An antibody at this site had to cover a patch of methionine and tyrosine side chains while also accommodating the many carboxylates around it, which are costly to take out of water without a polar partner. The target was a bacterial DUF1828 domain-containing protein. All structures and binding outcomes described here were computed, with no affinity measurements behind them.

Target sequence: MTMTMTAIEQDFYKKTAAQVRLSADGLERFRVFTPFLFDDGDHLAIVLKKEGSRWVFSDEAHTYMHLAYDIDEKDLRSGTRKKIIDNTLSTFHLEDRDGELLLGVSDDRYGDALDSFIQALLKIYYDVTYLSQQRV

Starting antibody Fv: VH: EVKLLESGGGLVQPGGSQKLSCAASGFELDEYWMSWVRQAPGKGLEWIGEIRSSSGKTNYTPSLKDKFIISRDNAKNTLYLQMSKVRSEDTALYYCARAEGASLSYWGQGTTLTVSS VL: DIVMTQAAFSNPVTLGTSASISCRSSKSISKSYGSNFFYWYLQKPGQSPQLLIYQRSNRASGVPDRFSSSGSGTDFTLRISRVEAEDVGVYYCAQLHRGLYTFGGGTKLEIK

Predicted structure:
């Protein structure tokens, strides 16, 4: 392994892994901070909380809240936007609980679940907003 | 522990300007959406506007848009509400609040602005 | 603009009985979307507001299970079973719709 490769790897670890952190936000509840953003520059809202005996990631309906600034609720629940959302929920195994998006953690695989959850939220947000931008 | 402390109220003359502050502790101000809410004497709550977390974009009740400016200083962990051309109807208790999603979960004690009659 | 309508006073209640507080929105709040953007707040005498119910029916941390919220469309109800003296205050409903947060006028709960 060359000296250049070692320096590159060190910067990757410093710049990527250190950006994910938890902050306690009540009993059995953590705010999850990641480097990922909506297109307005605002961070994804992610919570890790306990439901019964298992941990779940939740956006606490924040993704729909962001979409709803420019998109009527009826348009999020019908047509092409609904199809995009439904396909993403199915692909990543998310639950839509009245607008709250959730993903349960299996087998203590918190990192894998977080990664899937982030991908799903980003895909929903950007694919749905892309349709709105095309109309402008 | 999350704490919010508003200040900068007091007596002001009609037509003047005023800047209210909200000092935050126990969290980083630029990681949460923040709102200003006011309550005129004997009246209900009125949402003034919000500032987003990392982006710092603001949004206001449309009828109040030209009167108020929300800003912050992340180095001081302090939120601001600038108001201009104050009138007697701006007499109120002014709260800052931290949002969790769209919930206003943490509120300060408020600071009272009184516009002389 | 959305208007959230509440009666200024509830019927006075006897301690230990149930109370209901109503809220009507001028804009229908759909089940999928609006249920995540409807809230109840309590302001006790001399205190700042506190969150009671978020996303239509979820109790905030530390809120007793004798508080519940129901409703759909334009009509919502906060129900308080076994009212206690500490429940005295003004109850506000609120809605977030397309970036605008709107409070109701507030309903004062009084003990007989």
């Amino acid at each position: 392994m060359t000296m250049t490769m070692t320096a590159i790897e060190q910067d990757f670890y410093k710049k990527t892994a250190a950006q994910v952190r938890l902050s306690a936000d009540g009993l059995e509840r953590f705010r999850v901070f990641t480097p990922f953003l909506f297109d307005d520059g605002d961070h994804l809202a992610i919570v890790l909380k306990k439901e019964g005996s298992r941990w779940v990631f939740s956006d606490e309906a924040h993704t729909y809240m962001h979409l709803a600034y420019d998109i009527d609720e009826k348009d999020l629940r019908s047509g092409t936007r609904k199809k995009i959302i439904d396909n993403t929920l199915s692909t990543f195994h998310l639950e839509d609980r009245d607008g709250e998006l959730l993903l349960g953690v299996s087998d203590d695989r918190y990192g894998d679940a977080l990664d899937s959850f982030i991908q799903a939220l980003l895909k929903i947000y950007y694919d749905v907003t892309y349709l709105s931008q095309q109309r402008v | 522990e999350v704490k919010l402390l508003e200040s900068g109220g007091g007596l002001v003359q009609p037509g003047g300007s005023q800047k209210l502050s909200c000092a935050a502790s126990g969290f980083e101000l630029d990681e949460y959406w923040m709102s200003w809410v006011r309550q005129a004497p004997g009246k209900g709550l009125e949402w003034i506007g919000e500032i987003r977390s990392s982006s710092g974009k603001t949004n206001y009740t449309p009828s109040l848009k030209d009167k108020f400016i929300i800003s912050r200083d992340n180095a001081k962990n302090t939120l601001y509400l600038q108001m201009s051309k104050v009138r007697s109807e701006d007499t109120a208790l002014y709260y800052c609040a931290r949002a969790e999603g769209a919930s206003l979960s943490y509120w300060g004690q408020g600071t009272t602005l009184t516009v002389s009659s | 603009d959305i208007v959230m309508t509440q009666a200024a006073f509830s019927n006075p209640v006897t301690l230990g009985t149930s109370a209901s507080i109503s809220c009507r929105s001028s804009k229908s709040i759909s089940k999928s979307y609006g249920s995540n953007f409807f809230y109840w707040y309590l302001q006790k005498p001399g205190q700042s507001p506190q969150l009671l119910i978020y996303q239509r029916s979820n109790r905030a941390s530390g809120v007793p299970d004798r508080f519940s919220s129901s409703g759909s469309g334009t009509d919502f109800t906060l129900r308080i079973s076994r009212v206690e003296a500490e429940d005295v205050g003004v109850y506000y409903c609120a809605q977030l719709h397309r970036g605008l947060y709107t409070f109701g006028g507030g309903t004062k709960l009084e003990i007989k």

Numbering is sequential along each chain. Antibody residues are marked heavy or light, and all others belong to the target. In the starting model, heavy Trp33 lay against His62, Met65, His66 and Tyr69 on a helix, while CDR-H2 followed the loop from Asp40 to His43. Light Phe37 and light Leu96 also leaned on Met65.

Round 1 combined heavy E50D/Y106N with light F37L, and predicted binding was weaker. Heavy Glu50 had hydrogen-bonded to Tyr69, a bond that the shorter aspartate did not make. The leucine replacing light Phe37 left Met65 and only grazed Ala61. Heavy position 106 had no lasting contact in either form. Either shortened contact residue could account for the loss, and the starting design remained the running best.

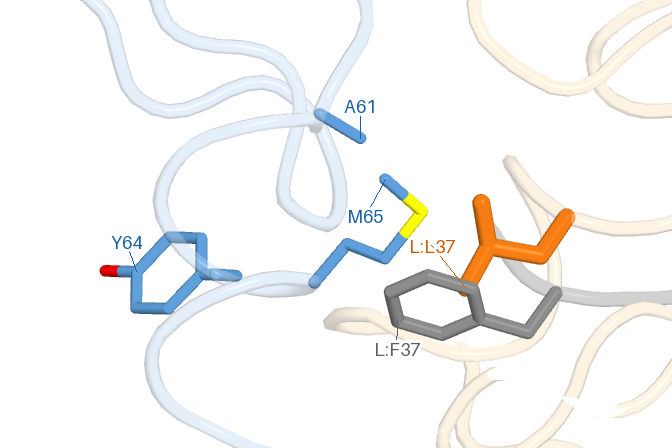
Light F37L beside Ala61, Tyr64 and Met65, with the old side chain in gray, the new one in orange and target residues in blue. Each close-up shows one of several predicted models, with close polar atoms joined by dashes; the text counts only contacts that most of the models share.

Round 2 tried light Y33H, and predicted affinity was higher. The tyrosine had merely brushed Tyr64 and Glu73. Histidine hydrogen-bonded to Tyr64, Asp86 and Asp96 and rested against Tyr64 and Ile85. Its compact ring, able to donate and accept hydrogen bonds, probably suited this partly acidic surface better. Elsewhere, heavy Tyr32 gained a bond to Asp25, while light Gln55 lost one to the Glu60 backbone. The edit was carried forward.

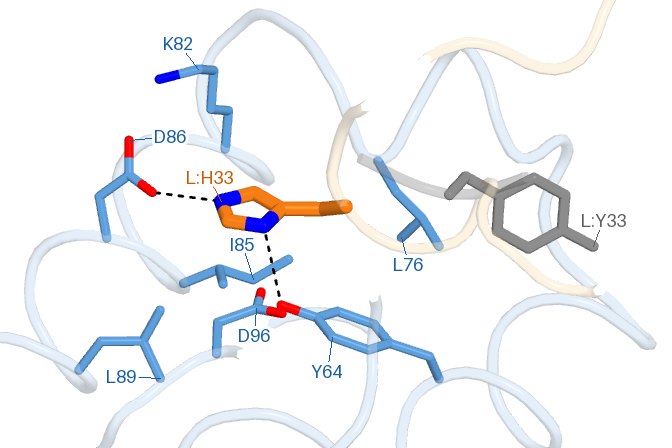
Light Y33H among Tyr64, Ile85, Asp86 and Asp96, with the old binder laid onto the new pose.

Heavy K57H, in round 3, was expected to hurt. The lysine had lain against Asp40, whereas histidine found no stable partner, and heavy Ser55 lost a hydrogen bond to Asp42. A long, positive side chain plausibly served this acidic loop better than a shorter, mostly neutral ring. The lysine stayed.

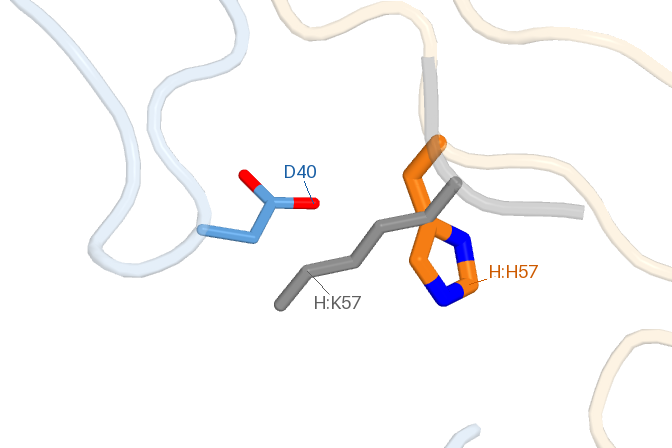
Heavy K57H next to Asp40.

Round 4 introduced heavy W33L/R52E/E100H, and predicted binding was much weaker. No reliable pose emerged, so only the old contacts could be interpreted. Heavy Trp33 had covered the helix and bonded to Asp42, heavy Arg52 had formed a salt bridge with Asp40, and heavy Glu100 had paired with Arg29 while sitting near Asp25 and Glu60. Losing an aromatic ring and reversing a charge beside Asp40 were likely liabilities, though neither was isolated. The set was dropped.

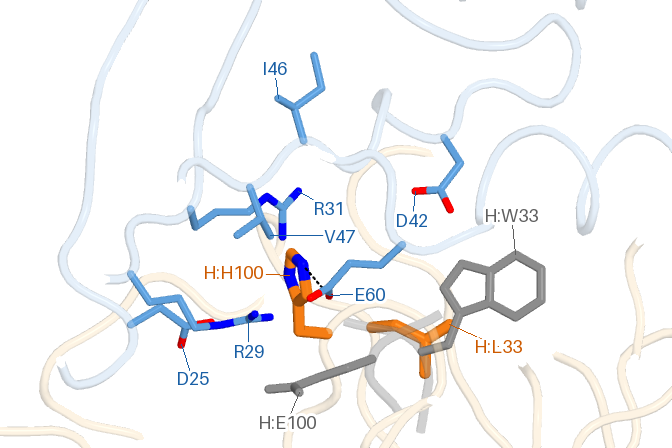
Heavy E100H and W33L, with target residues including Asp25, Arg29, Asp42 and Glu60.

With light R98K in round 5, predicted binding was essentially unchanged. Lysine formed a salt bridge with Asp72 just as arginine had, suggesting that either positive group could serve there. The running best kept its arginine.

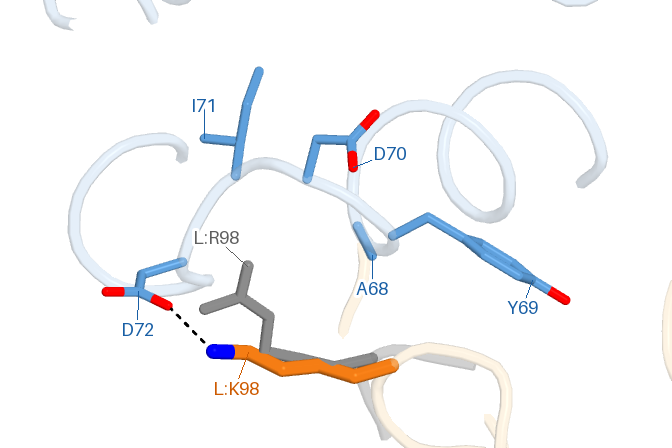
Light R98K beside the target stretch from Ala68 to Asp72.

Round 6 brought together heavy R52Q/S54T and light F37A, which were predicted to destabilize the complex greatly. Glutamine at heavy position 52 gave up the Asp40 salt bridge and kept only glancing contacts. Light Phe37, which in the running best touched Ala61, Tyr64 and Met65, became an alanine that held none of them. Heavy Thr54 preserved most of the serine's interactions, apart from the bond to the His43 backbone. The missing charge and ring seemed the likeliest causes, and nothing was retained.

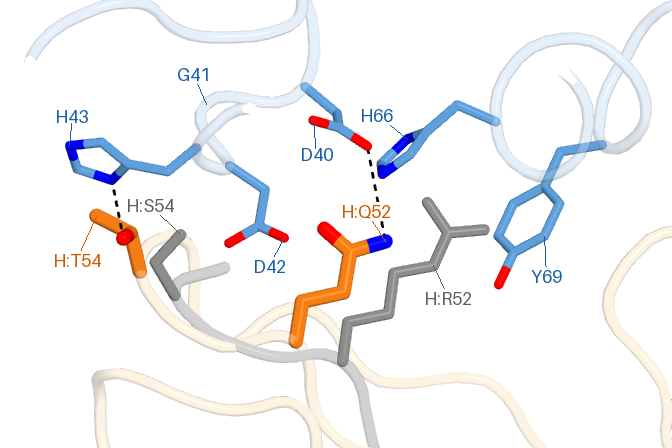
Heavy S54T and R52Q near the Asp40 to His43 loop, His66 and Tyr69.

In round 7, heavy K57N with light S32K/F37W gave a far lower predicted affinity. Heavy Asn57 scarcely reached Asp40. Light Lys32 stayed against Arg77 but lost the serine's hydrogen bond to it, and brought two positive charges together. Light Trp37 touched the same residues as the phenylalanine, yet light Gln55 and light Asn58 both lost their bonds to Asp98. The larger ring may have disturbed its neighbours, although the edits could not be separated. The running best stood.

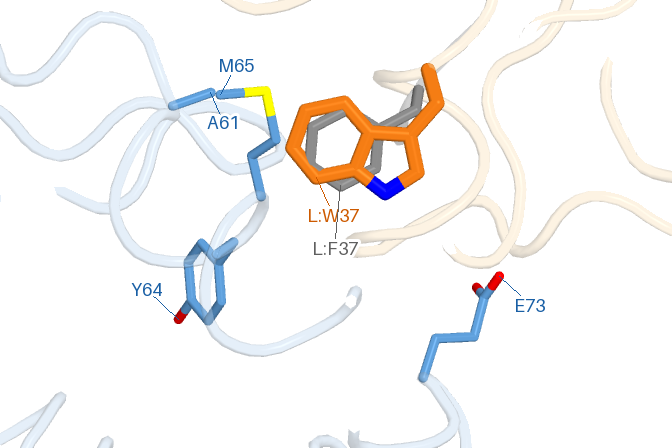
Light F37W with Ala61, Tyr64, Met65 and Glu73.

Round 8 tested light S32I alone, and predicted binding was reduced. Serine had hydrogen-bonded to Arg77. Isoleucine instead settled against Tyr64, Ala68 and Leu76, and light Asn36 lost its packing against Asp98. The added hydrophobic contact apparently did not repay what was given up, so the serine was kept.

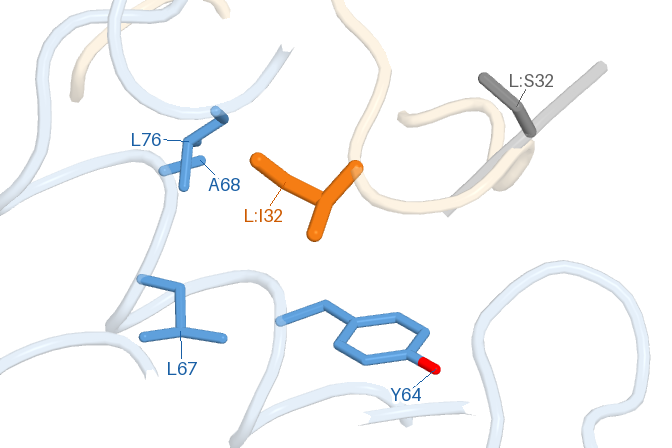
Light S32I near Tyr64, Leu67, Ala68 and Leu76, with the old binder superimposed on the new pose.

Round 9 combined heavy W33Y/E100Q with light R98K, and predicted binding was stronger. Heavy Tyr33 kept the tryptophan's bond to Asp42 and its contacts with His62 and Met65, gave up Tyr69, and added a hydrogen bond to His66. Heavy Gln100 traded the Arg29 salt bridge for simple packing but removed a negative charge from beside Asp25 and Glu60. The backbone of neighbouring heavy Gly101 now bonded to Glu60 and His62, perhaps because that repulsion had eased.

Light Lys98 held Asp72 and added a bond to the Ala68 backbone. Since that edit had been neutral alone, the heavy pair probably supplied the gain, in unknown shares. All three entered the running best.

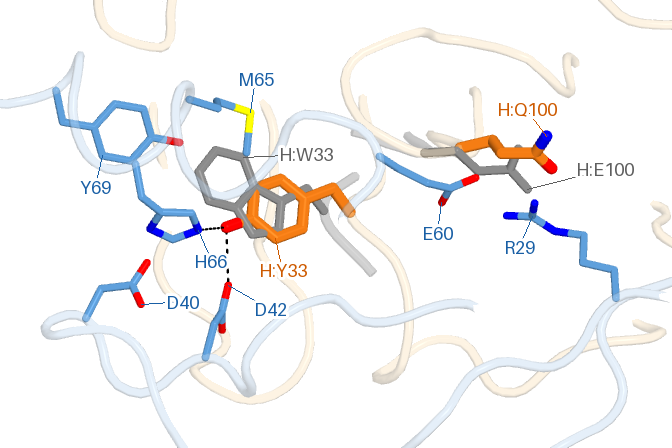
Heavy W33Y and E100Q, with target residues including Arg29, Asp42, Glu60, Met65 and His66.

Light N36R/Q55N/H97L, in round 10, was expected to hurt considerably. Light Arg36 lay against Asp98 as the asparagine had, without gaining a salt bridge. The shorter light Asn55 lost the glutamine's bond to the Asp98 backbone, and light Leu97 could not replace the histidine's bond to Glu73. Light His33 also let go of Tyr64 and Leu76. Uncompensated loss of hydrogen bonds was a reasonable explanation, and the edits were discarded.

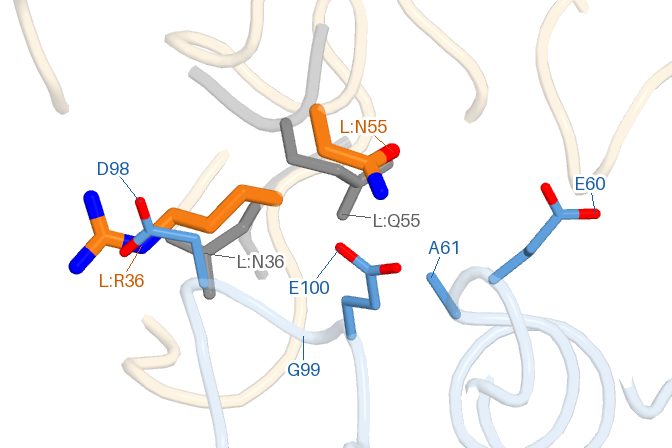
Light N36R and Q55N beside Glu60, Ala61 and the Asp98 to Glu100 segment.

Round 11 made the single edit heavy R52G, and predicted affinity was much lower. The arginine had bridged to Asp40 and leaned on Tyr69, while glycine only skimmed Asp42. The pose shifted, with heavy Tyr32 losing its bond to Asp25 and its contact with Arg31. New bonds from heavy Ser53 to Asp42 did not make up the difference. The arginine, which was retained, appeared to help position the heavy chain as well as to pair a charge.

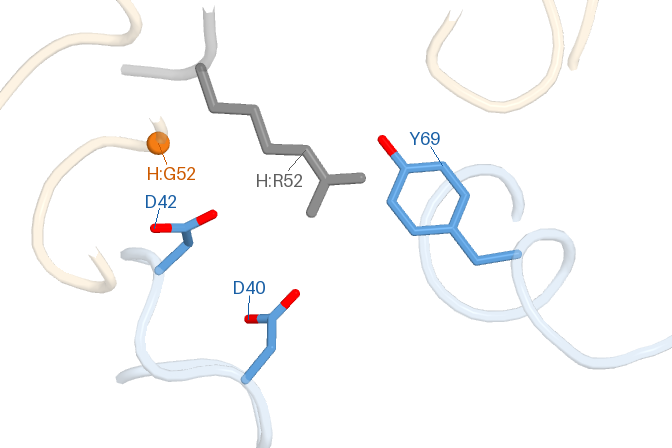
Heavy R52G with Asp40, Asp42 and Tyr69.

Round 12 altered CDR-L1 with light S30P/K31G/S35G, and predicted binding improved. All three original residues had made only marginal contacts. Light Pro30 now rested on Glu73, while the glycines made little or no contact. Light His33 exchanged Tyr64 for Lys82 and light Asn36 gained a bond to the Asp98 backbone, although light Ser32 no longer packed against Arg77. Proline restricts a backbone and glycine frees it, so the benefit may have come from a better loop shape. The three edits were carried forward together.

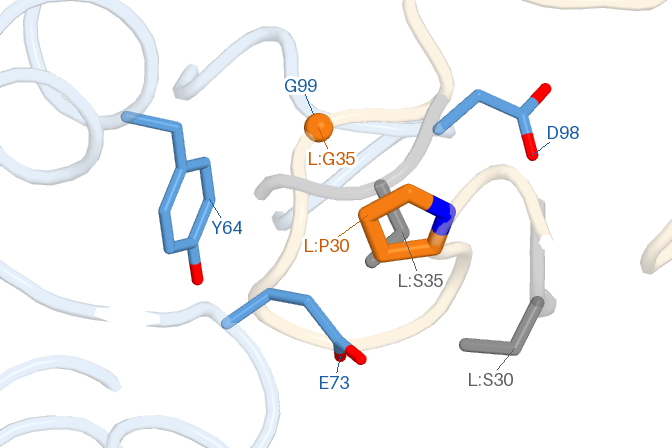
Light S35G and S30P near Tyr64, Glu73, Asp98 and Gly99, with the old binder overlaid on the new pose.

In round 13, light N58L was predicted to destabilize the complex markedly. Asparagine had hydrogen-bonded to Asp98, whereas leucine lay against Arg97. Light Asn36 also switched from its side chain to its backbone in bonding to the Asp98 backbone. Leucine resembles asparagine in size but has no polar group, so it probably left the carboxylate less well satisfied. The edit was not kept.

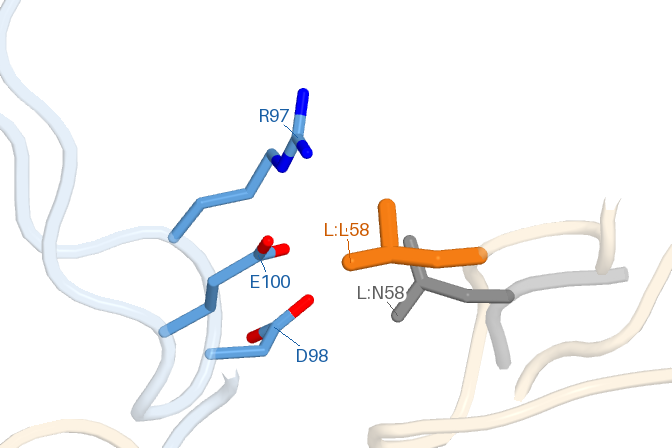
Light N58L beside Arg97, Asp98 and Glu100.

Heavy S53T followed in round 14, with weaker predicted binding. Both residues hydrogen-bonded to Asp42, so the direct contact did not explain the result. Nearby, heavy Ser54 lost its bond to the His43 backbone and heavy Ser55 came away from Gly41, although contacts with Tyr69 were gained elsewhere. The extra methyl group may have upset a closely fitted turn, and the serine remained.

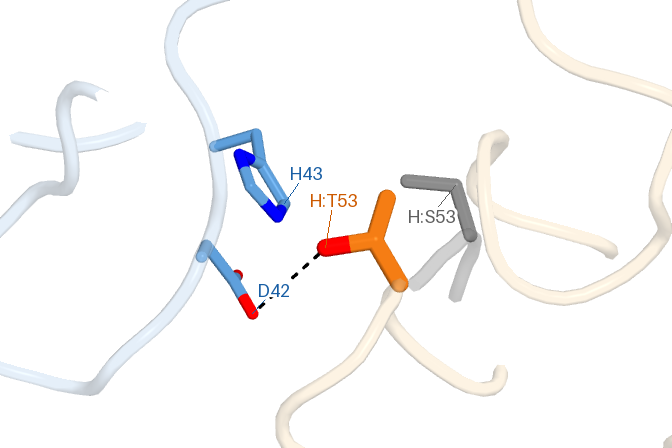
Heavy S53T next to Asp42 and His43.

Round 15 joined heavy Y32L/R52G to light G99S, and predicted affinity was lower. Heavy Leu32 still touched Arg31 but lacked the tyrosine's bond to Asp25. Heavy Gly52 again forfeited Asp40 and Tyr69, while light position 99 stayed at the fringe of Tyr69. The penalty was milder than for heavy R52G alone, possibly helped by a new salt bridge from heavy Glu31 to Arg31, but the background had also changed. None of these edits was adopted.

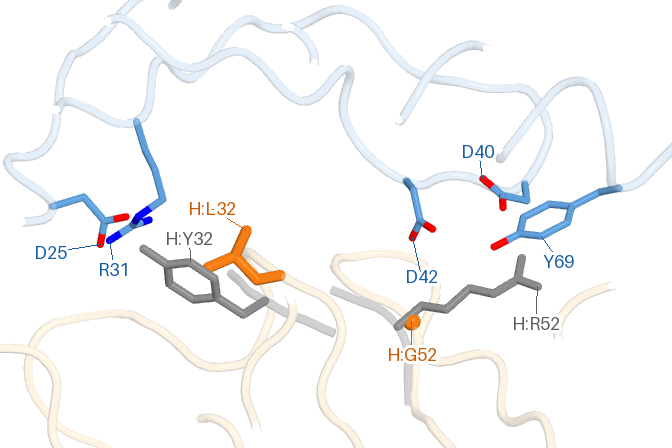
Heavy Y32L and R52G with Asp25, Arg31, Asp40, Asp42 and Tyr69.

With light G35D/K98A/G99M in round 16, predicted binding was sharply reduced. Light Ala98 lost both the Asp72 salt bridge and the bond to the Ala68 backbone. Light Asp35 found no partner and placed a negative charge where the glycine had been close to Asp98. Light Met99 did reach Tyr69, but the pose moved, and heavy-chain contacts with Asp25, Arg29 and Asp40 were lost. Making the binder more negative against an acidic surface was a plausible cause, and the set was rejected.

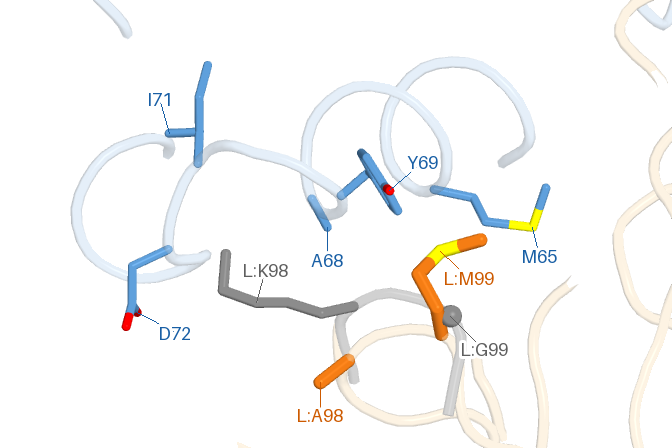
Light K98A and G99M near Met65, Ala68, Tyr69 and Asp72.

The best design overall was the one from round 12, carrying heavy W33Y/E100Q and light S30P/K31G/Y33H/S35G/R98K. Its predicted binding was much stronger than that of the start, and its interface was modelled with confidence.

Final antibody Fv: VH: EVKLLESGGGLVQPGGSQKLSCAASGFELDEYYMSWVRQAPGKGLEWIGEIRSSSGKTNYTPSLKDKFIISRDNAKNTLYLQMSKVRSEDTALYYCARAQGASLSYWGQGTTLTVSS VL: DIVMTQAAFSNPVTLGTSASISCRSSKSIPGSHGGNFFYWYLQKPGQSPQLLIYQRSNRASGVPDRFSSSGSGTDFTLRISRVEAEDVGVYYCAQLHKGLYTFGGGTKLEIK

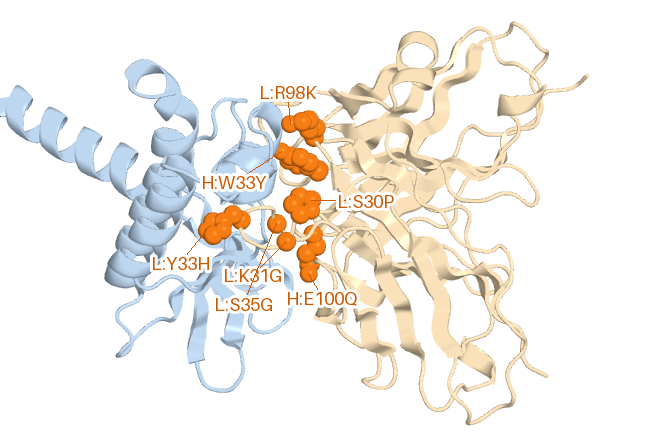
The whole final complex, with the target in pale blue, the binder in pale orange and the side chains that differ from the start as orange spheres.

Taken together, the predictions favored moderately sized aromatic residues over the Met65 helix, surrounded by partners for the target's acids. At the centre, that meant a hydrogen-bonding tyrosine at heavy position 33 and phenylalanine at light position 37, supported by light Leu96. Around them, it meant positive heavy Arg52 and heavy Lys57 at Asp40, lysine or arginine at light position 98 for Asp72, and small serines at heavy positions 53 to 55 along the Asp42 loop. Light His33 supplied a hydrogen bond to Asp86, light Asn58 to Asp98 and heavy Tyr32 to Asp25. Neutral heavy Gln100 and the proline and glycines of CDR-L1 were favored as parts of combined edits.

The changes to avoid, by these predictions, were removing positive charge opposite the aspartates, branching heavy Ser53, and replacing hydrogen-bonding residues such as light Ser32 or light Asn58 with hydrophobic ones. Every set that shrank or enlarged light Phe37 also lowered predicted affinity, although that position was never tested alone.